The target is an anti-sigma factor from Kineosporia, or possibly one domain of it. The site of interest lies on its helices and combines acidic side chains with hydrophobic ones.

Target sequence: MSTIRGRQRSDLFDRNEQADVPGRRPDVVDLRVPADPAYLAVVRTAAAGLGTRLDLTLDEIEDLRIAVDEACSLLLGGRSHPGRTLEAAFEVGLIGSQHLSVTISGPVADLPREASFSWSVLRALAGDVITGGTSTGAWIKLSVPGRAER

The starting minibinder, 78 residues long: SNVEYAYANPGGVRTLLEHMRTTARSQGDREMAERVSRHLETLAALVAAGPDPALDGDAERLMVELFEDLNEIKAASQ

In silico complex, binder last:
């Protein structure tokens, strides 16, 4: 409840930074690794751990891991990109919402068109899949729909 | 393209099909699990043969059927 007083705050003045509404803001976990297939296990492990935290089933976690692998592969083009990074920003919802999404950004800009088979597979595994370009590459966002108690 | 996808990442396609088979079994859908097993056999044959224009139709059909079956499996998870 934000009556607490968050009295201060443009920066860290608010002694009640948790003057929050339940379910309002997801936590964010940001991960940055070299843009190199050798580091994809780190991104997969983070995704699986967050899925476990949200009580996704083993099948849902494996779907997410496969989807994350595919998305990262598209953004790397199957190769190392010295000096570049792959970034994953996870939005982690409350247990009741069980929302998890990840936005992965990488150096390869010419992704398959959204009607392609790759996107259809990703959407089937991860629910929603959206993508966009950046000045230096592209990003893919995967969203796992929230679920009731398992 | 679907053919290029199948040959560029056959290990990834195999992993997806194995997951689909496990999920279909957990759903009690024996017919789907057997169909996915046949997809795995087709993939193995395509990988063993390597890229071959005479097999492009088979590779395309595999990927189309994989996608259709994946959608059916995911729909059944609702």
């Amino acid at each position: 409840m934000s009556t607490i007083r968050g009295r201060q705050r443009s920066d860290l003045f608010d002694r009640n930074e948790q003057a929050d509404v339940p379910g309002r803001r997801p936590d964010v976990v940001d991960l940055r690794v070299p843009a190199d297939p050798a580091y994809l296990a780190v991104v997969r492990t983070a995704a699986a751990g967050l899925g476990t935290r949200l009580d996704l089933t083993l099948d849902e976690i494996e779907d997410l891991r496969i989807a994350v692998d595919e998305a990262c592969s598209l953004l790397l083009g199957g190769r190392s990109h010295p000096g570049r990074t792959l970034e994953a920003a996870f939005e982690v919802g409350l247990i009741g919402s069980q929302h998890l999404s990840v936005t992965i950004s990488g150096p390869v800009a010419d992704l398959p068109r959204e009607a392609s088979f790759s996107w259809s597979v990703l959407r089937a595994l991860a629910g929603d899949v959206i993508t966009g370009g950046t000045s230096t590459g592209a990003w893919i966002k995967l969203s796992v729909p929230g679920r009731a108690e398992r | 393209s679907n053919v290029e996808y199948a040959y560029a990442n056959p290990g990834g396609v195999r992993t997806l099909l194995e997951h689909m088979r496990t999920t279909a079994r957990s759903q009690g859908d024996r017919e789907m699990a057997e169909r996915v097993s046949r997809h795995l056999e087709t993939l193995a044959a395509l990988v063993a043969a390597g890229p071959d224009p005479a097999l492009d139709g088979d590779a395309e059909r595999l990927m189309v059927e994989l996608f259709e079956d994946l959608n059916e499996i995911k729909a059944a998870s609702q």

On the target, one stretch of the site carries D59, E62, D63, I66, D69 and E70, and another carries F117, S118, S120, V121, A124 and L125. All structures and outcomes here are computed predictions, untested by experiment. Each candidate makes mutations in the incumbent, the best binder so far, and is compared with it.

## Positions 9 and 71

What happens with N9D in a loop and N71H in helix 4? The pair is predicted to be deleterious and is dropped. Neither the start nor this candidate can be placed reliably on the target, so contacts offer no explanation.

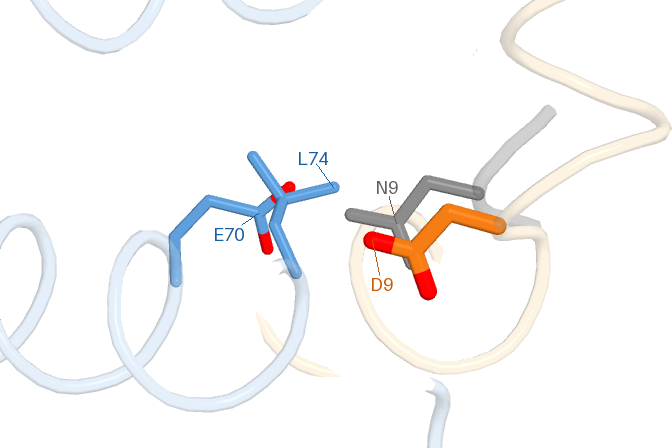
N9D near target E70 and L74, with the old binder overlaid on the new pose, the old side chain gray, the new one orange and target residues blue. In every panel, a dashed line is a polar contact in that particular model; the description keeps to bonds found in a majority of the models.

## Positions 12 and 26

How do G12F and S26R, both in helix 2, fare? They score far above the start and become part of the incumbent. The binder now has a defined pose, with its F12 against target I66 and E70 and its R26 in a salt bridge with target D59. Added hydrophobic surface and complementary charge may both help, though their shares cannot be separated.

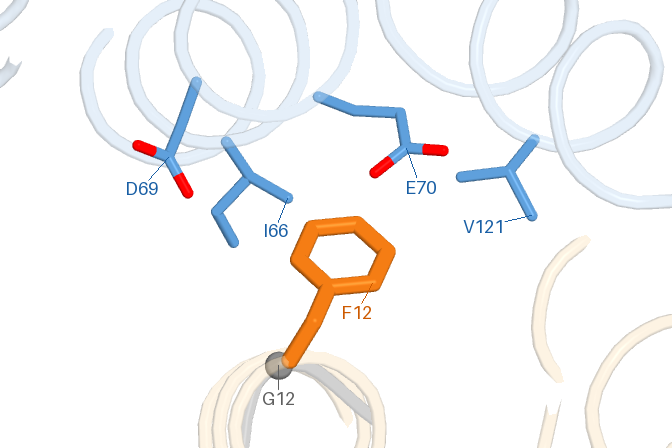
G12F beside target I66, D69, E70 and V121.

## Position 16

What does L16F do in helix 2? It is predicted to be strongly deleterious. The leucine nestles against target V121 and L125, whereas with phenylalanine the binder has no reliable placement. The rigid ring is probably too bulky for this spot, and leucine stays.

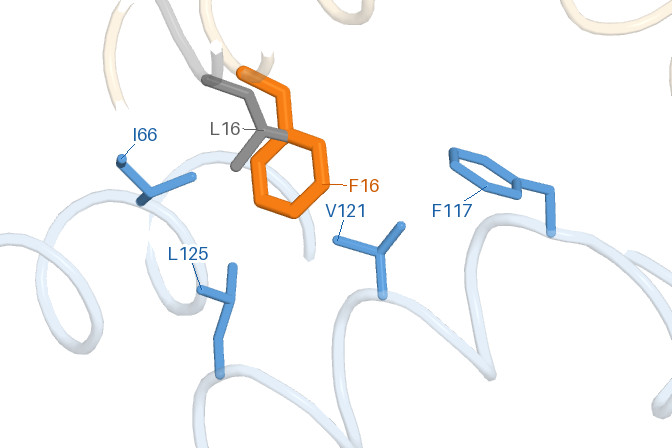
L16F among target I66, F117, V121 and L125.

## Positions 5 and 12

What comes of pairing Y5R in helix 1 with F12Y? This candidate scores far below the incumbent. Binder R5 turns a hydrogen bond with target E70 into a salt bridge, and Y12 still meets target I66 and E70, but binder R26 stops resting against target D59. Burying the new hydroxyl could be costly, although either mutation might be responsible.

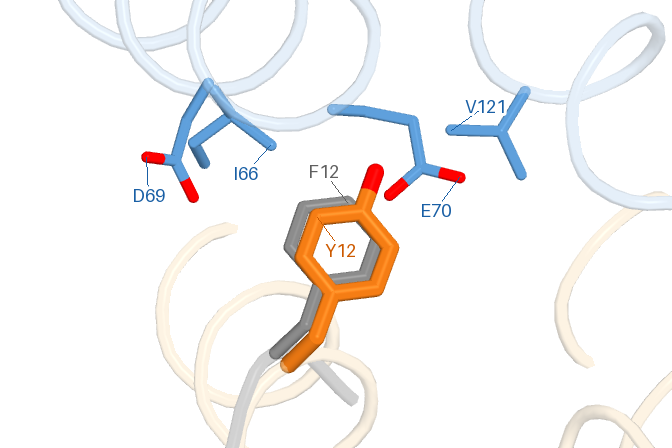
F12Y beside target I66, D69, E70 and V121.

## Positions 5 and 67

And if Y5R comes with F67S in helix 4? The combination is predicted to be beneficial, and both are carried forward. Binder R5 keeps tyrosine's contact with target F117, forms a salt bridge to E70 and hydrogen-bonds to S118. Binder F67 lay against target S120, while the serine only grazes S120 and F117. The gain could reflect the new polar contacts or relief from crowding.

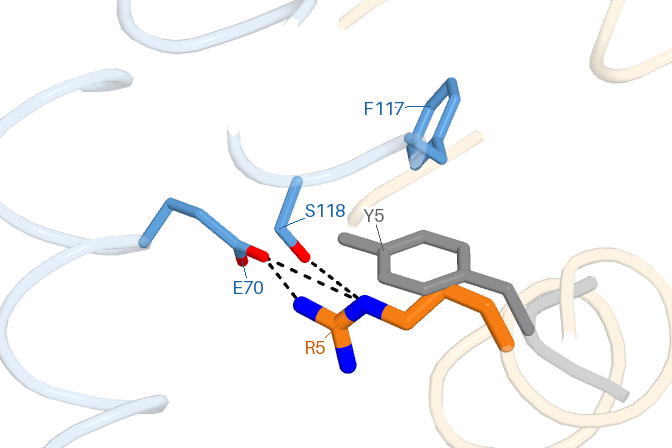
Y5R with target E70, F117 and S118.

## Positions 19 and 23

How does helix 2 respond to H19N with T23Y? The candidate scores far below the incumbent, and its pose becomes uncertain. Binder H19 had lain against target D59, E62 and I66 and hydrogen-bonded to D63, while binder T23 just brushed D59. Asparagine may fill the histidine's space poorly, or tyrosine may be too large for its place.

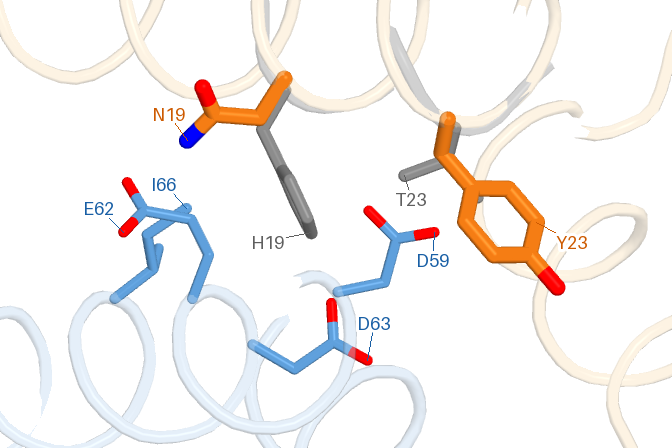
H19N and T23Y, overlaid on the earlier pose, near target D59, E62, D63 and I66.

## Positions 12 and 70

What follows from F12N together with L70Y in helix 4? The predicted effect is strongly deleterious. In the incumbent, F12 covers target I66 and E70, and binder L70 meets target V121 and A124. The candidate has no dependable pose, plausibly because nonpolar contacts on both stretches of the site are disturbed at once.

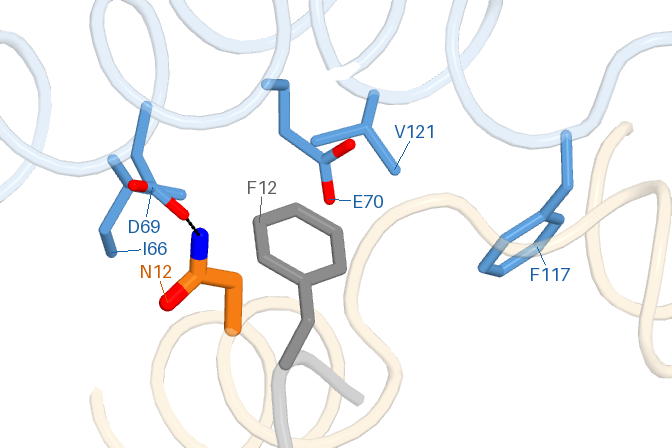
F12N with target I66, D69, E70, F117 and V121.

## Position 5

What if R5Y puts the tyrosine back? This scores above the incumbent and replaces it. Binder Y5 hydrogen-bonds to target E70 and leans on F117, giving up arginine's salt bridge and its bond to target S118. An aromatic ring may suit this surface better than a flexible charged chain. Since the binder now differs from the G12F/S26R candidate only by F67S, that mutation appears to account for the earlier paired gain.

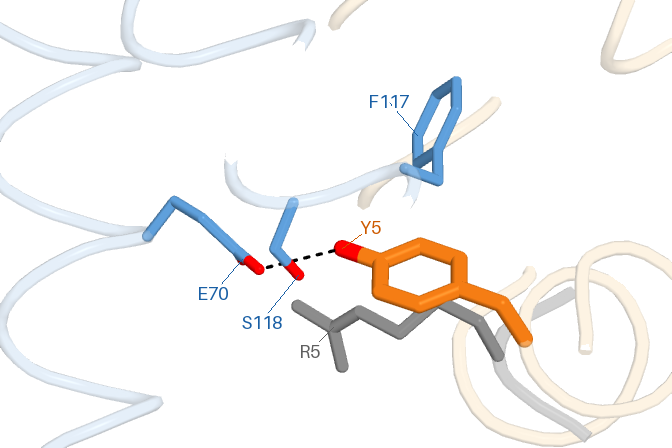
R5Y with target E70, F117 and S118.

## Positions 5 and 66

Where do Y5F and the helix 4 mutation L66R leave the design? It scores far below the incumbent. The pose shifts, and binder F5, with no hydroxyl to offer target E70, lies against target L74 instead. Binder L66 had contacted target F117, but arginine only skims V121. The missing hydrogen bond and a charge at a hydrophobic patch are both plausible causes.

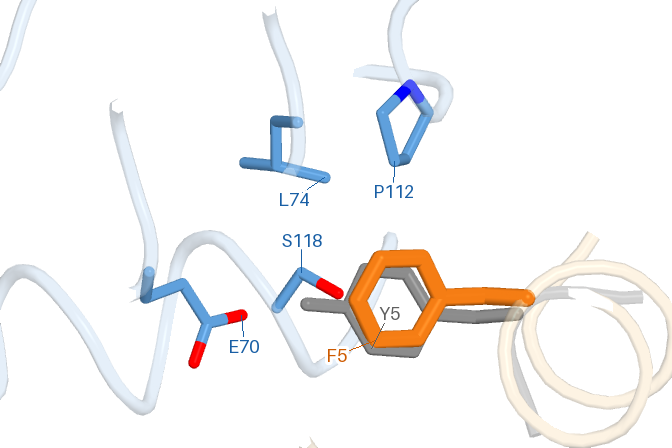
Y5F near target E70, L74, P112 and S118, with the old binder overlaid on the new pose.

## Position 74

Does K74H in helix 4 make a difference? It is predicted to be deleterious, so lysine stays. Histidine remains against target A124 and hydrogen-bonds to its backbone, but the salt bridge to target D63 disappears. A long, positively charged side chain seems the better match.

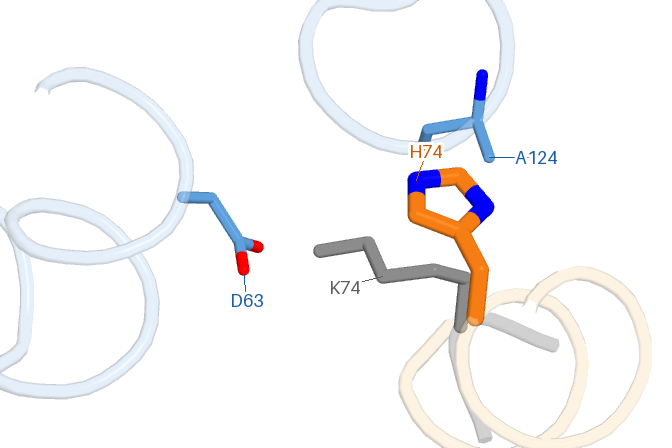
K74H with target D63 and A124.

## Position 2

How about N2F in helix 1? It scores below the incumbent. The asparagine hardly reaches target F117, while phenylalanine sits against it. That looks favorable, so the contacts do not explain the result.

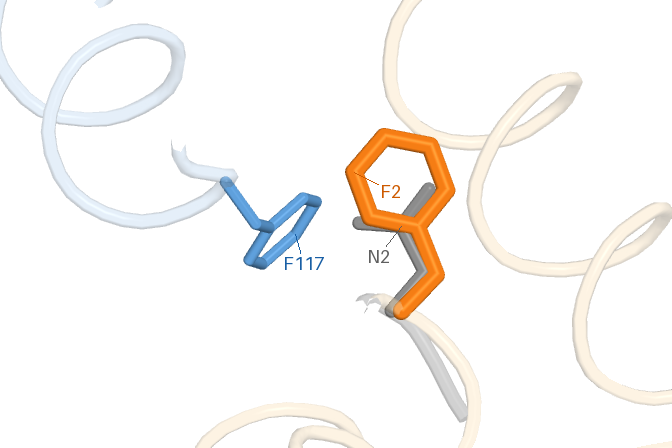
N2F beside target F117.

## Position 77

What does S77A change at the end of helix 4? It is predicted to be neutral, and the incumbent stands. Neither side chain makes lasting contact with the target, which probably explains the indifference.

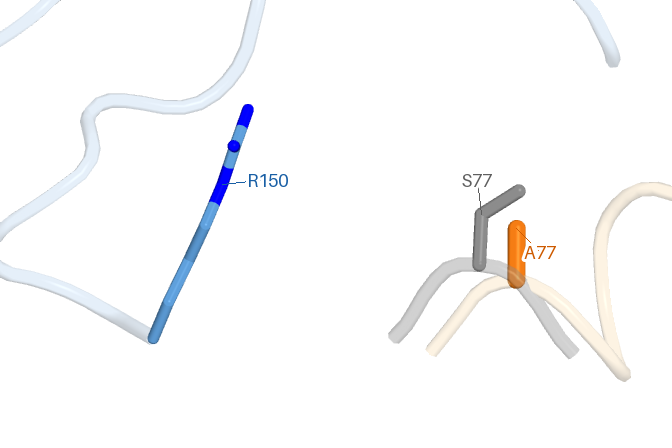
S77A with target R150.

## Position 23

What is the effect of T23V, which trades a hydroxyl for a methyl group? The mutation is predicted to be beneficial and is kept. Valine loses threonine's hydrogen bond to target D59 but stays against that residue, and binder Y5 gains packing with target E70. Valine may preserve the fit while being somewhat more comfortable in a helix.

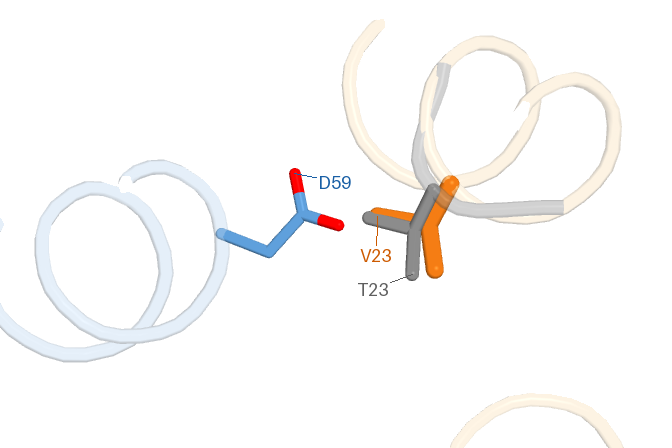
T23V beside target D59.

## Position 12

How does F12K compare? It comes out as neutral in the prediction, and phenylalanine is retained. Lysine exchanges the ring's packing on target I66 and E70 for a salt bridge to E70 and a hydrogen bond to S73. Binder L16 and L70 both lose touch with target V121, so polar gains seem to offset nonpolar losses.

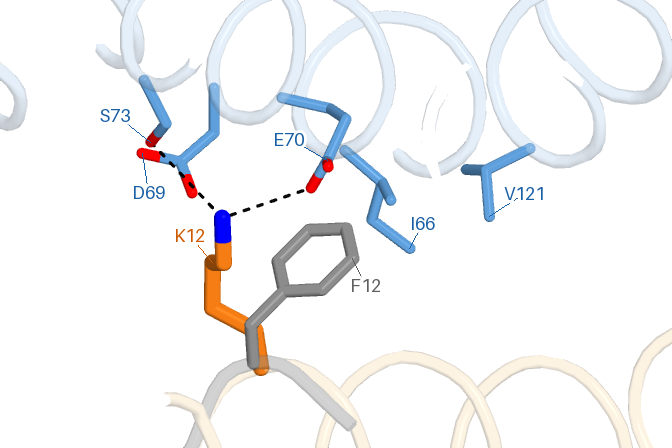
F12K with target I66, D69, E70, S73 and V121.

## Positions 5 and 66 again

What happens when Y5R accompanies L66F? Together they score far below the incumbent. Here binder R5 lies against target S116 and F117 and does not engage E70 as tyrosine did. Binder F66 meets target F117 just as leucine does. Losing the link to E70 may matter, but so may the extra bulk.

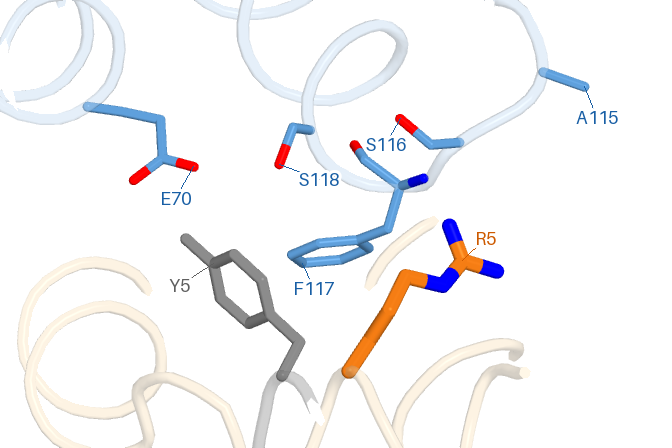
Y5R with target E70, A115, S116, F117 and S118.

## Position 19

What does H19R do opposite the acidic stretch? It is predicted to be strongly deleterious. Arginine keeps histidine's contacts with target D59, E62 and I66 and forms salt bridges to D59 and D63. However, binder V23 and R26 no longer pack against D59, suggesting that the longer side chain displaces its neighbors.

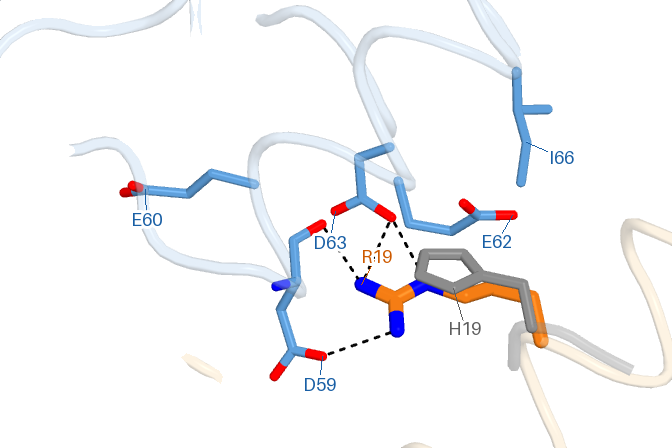
H19R among target D59, E60, E62, D63 and I66.

## Positions 5 and 71

How do Y5T and N71F fare together? They score below the incumbent. Binder T5 still touches target F117 but loses E70, while binder F71 rests on target S120 and A124, where asparagine only grazed A124. The added packing apparently fails to repay the loss, though neither mutation is tested alone.

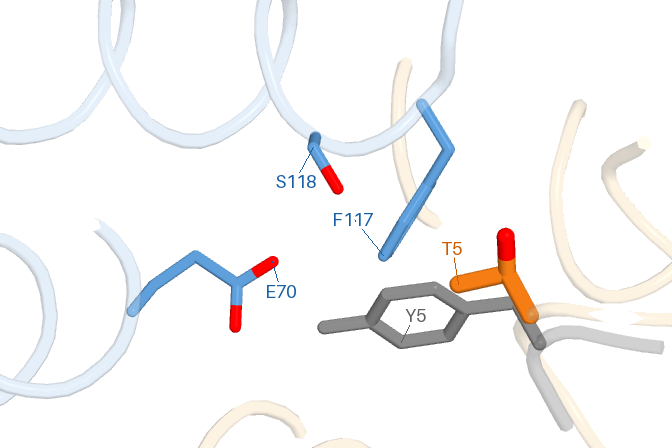
Y5T with target E70, F117 and S118.

## The resulting binder

The best design carries G12F, T23V, S26R and F67S. It scores far above the start and has a confidently predicted interface.

Its sequence: SNVEYAYANPGFVRTLLEHMRTVARRQGDREMAERVSRHLETLAALVAAGPDPALDGDAERLMVELSEDLNEIKAASQ

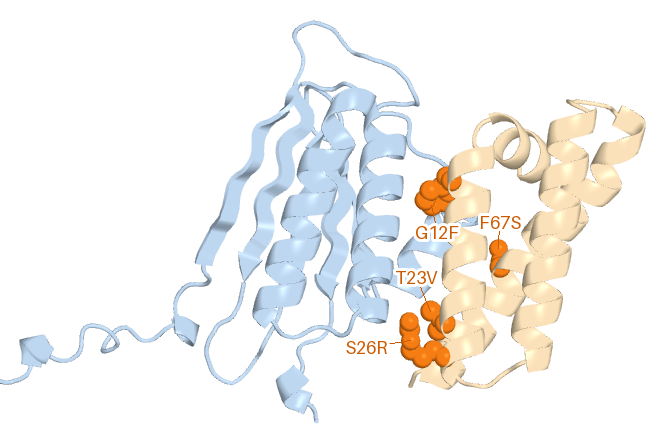
The whole final complex, with the target pale blue, the binder pale orange and side chains that differ from the start as orange spheres.

## What this target wants

Along the target's acidic stretch, the predictions favor a binder with histidine at 19 to hydrogen-bond with D63, a compact valine at 23 against D59, and long positive side chains at 26 and 74 to pair with D59 and D63 respectively. At binder position 12, phenylalanine covering target I66 and E70 does about as well as lysine pairing with E70.

At the hydrophobic patch, they favor binder L16 and L70 against target V121, with L70 also reaching A124, and binder M63 and L66 against target F117. Tyrosine at binder position 5 links the two regions by contacting target F117 and hydrogen-bonding to E70. A small serine is preferred to phenylalanine at binder position 67.

The predictions argue against phenylalanine at binder positions 2 and 16, arginine at 5 and 19, and histidine at 74. Replacing binder L66 or L70 also looks risky, though that evidence comes only from paired mutations. An extra salt bridge or ring contact is no assurance of a better design, particularly when it comes at the expense of neighboring contacts.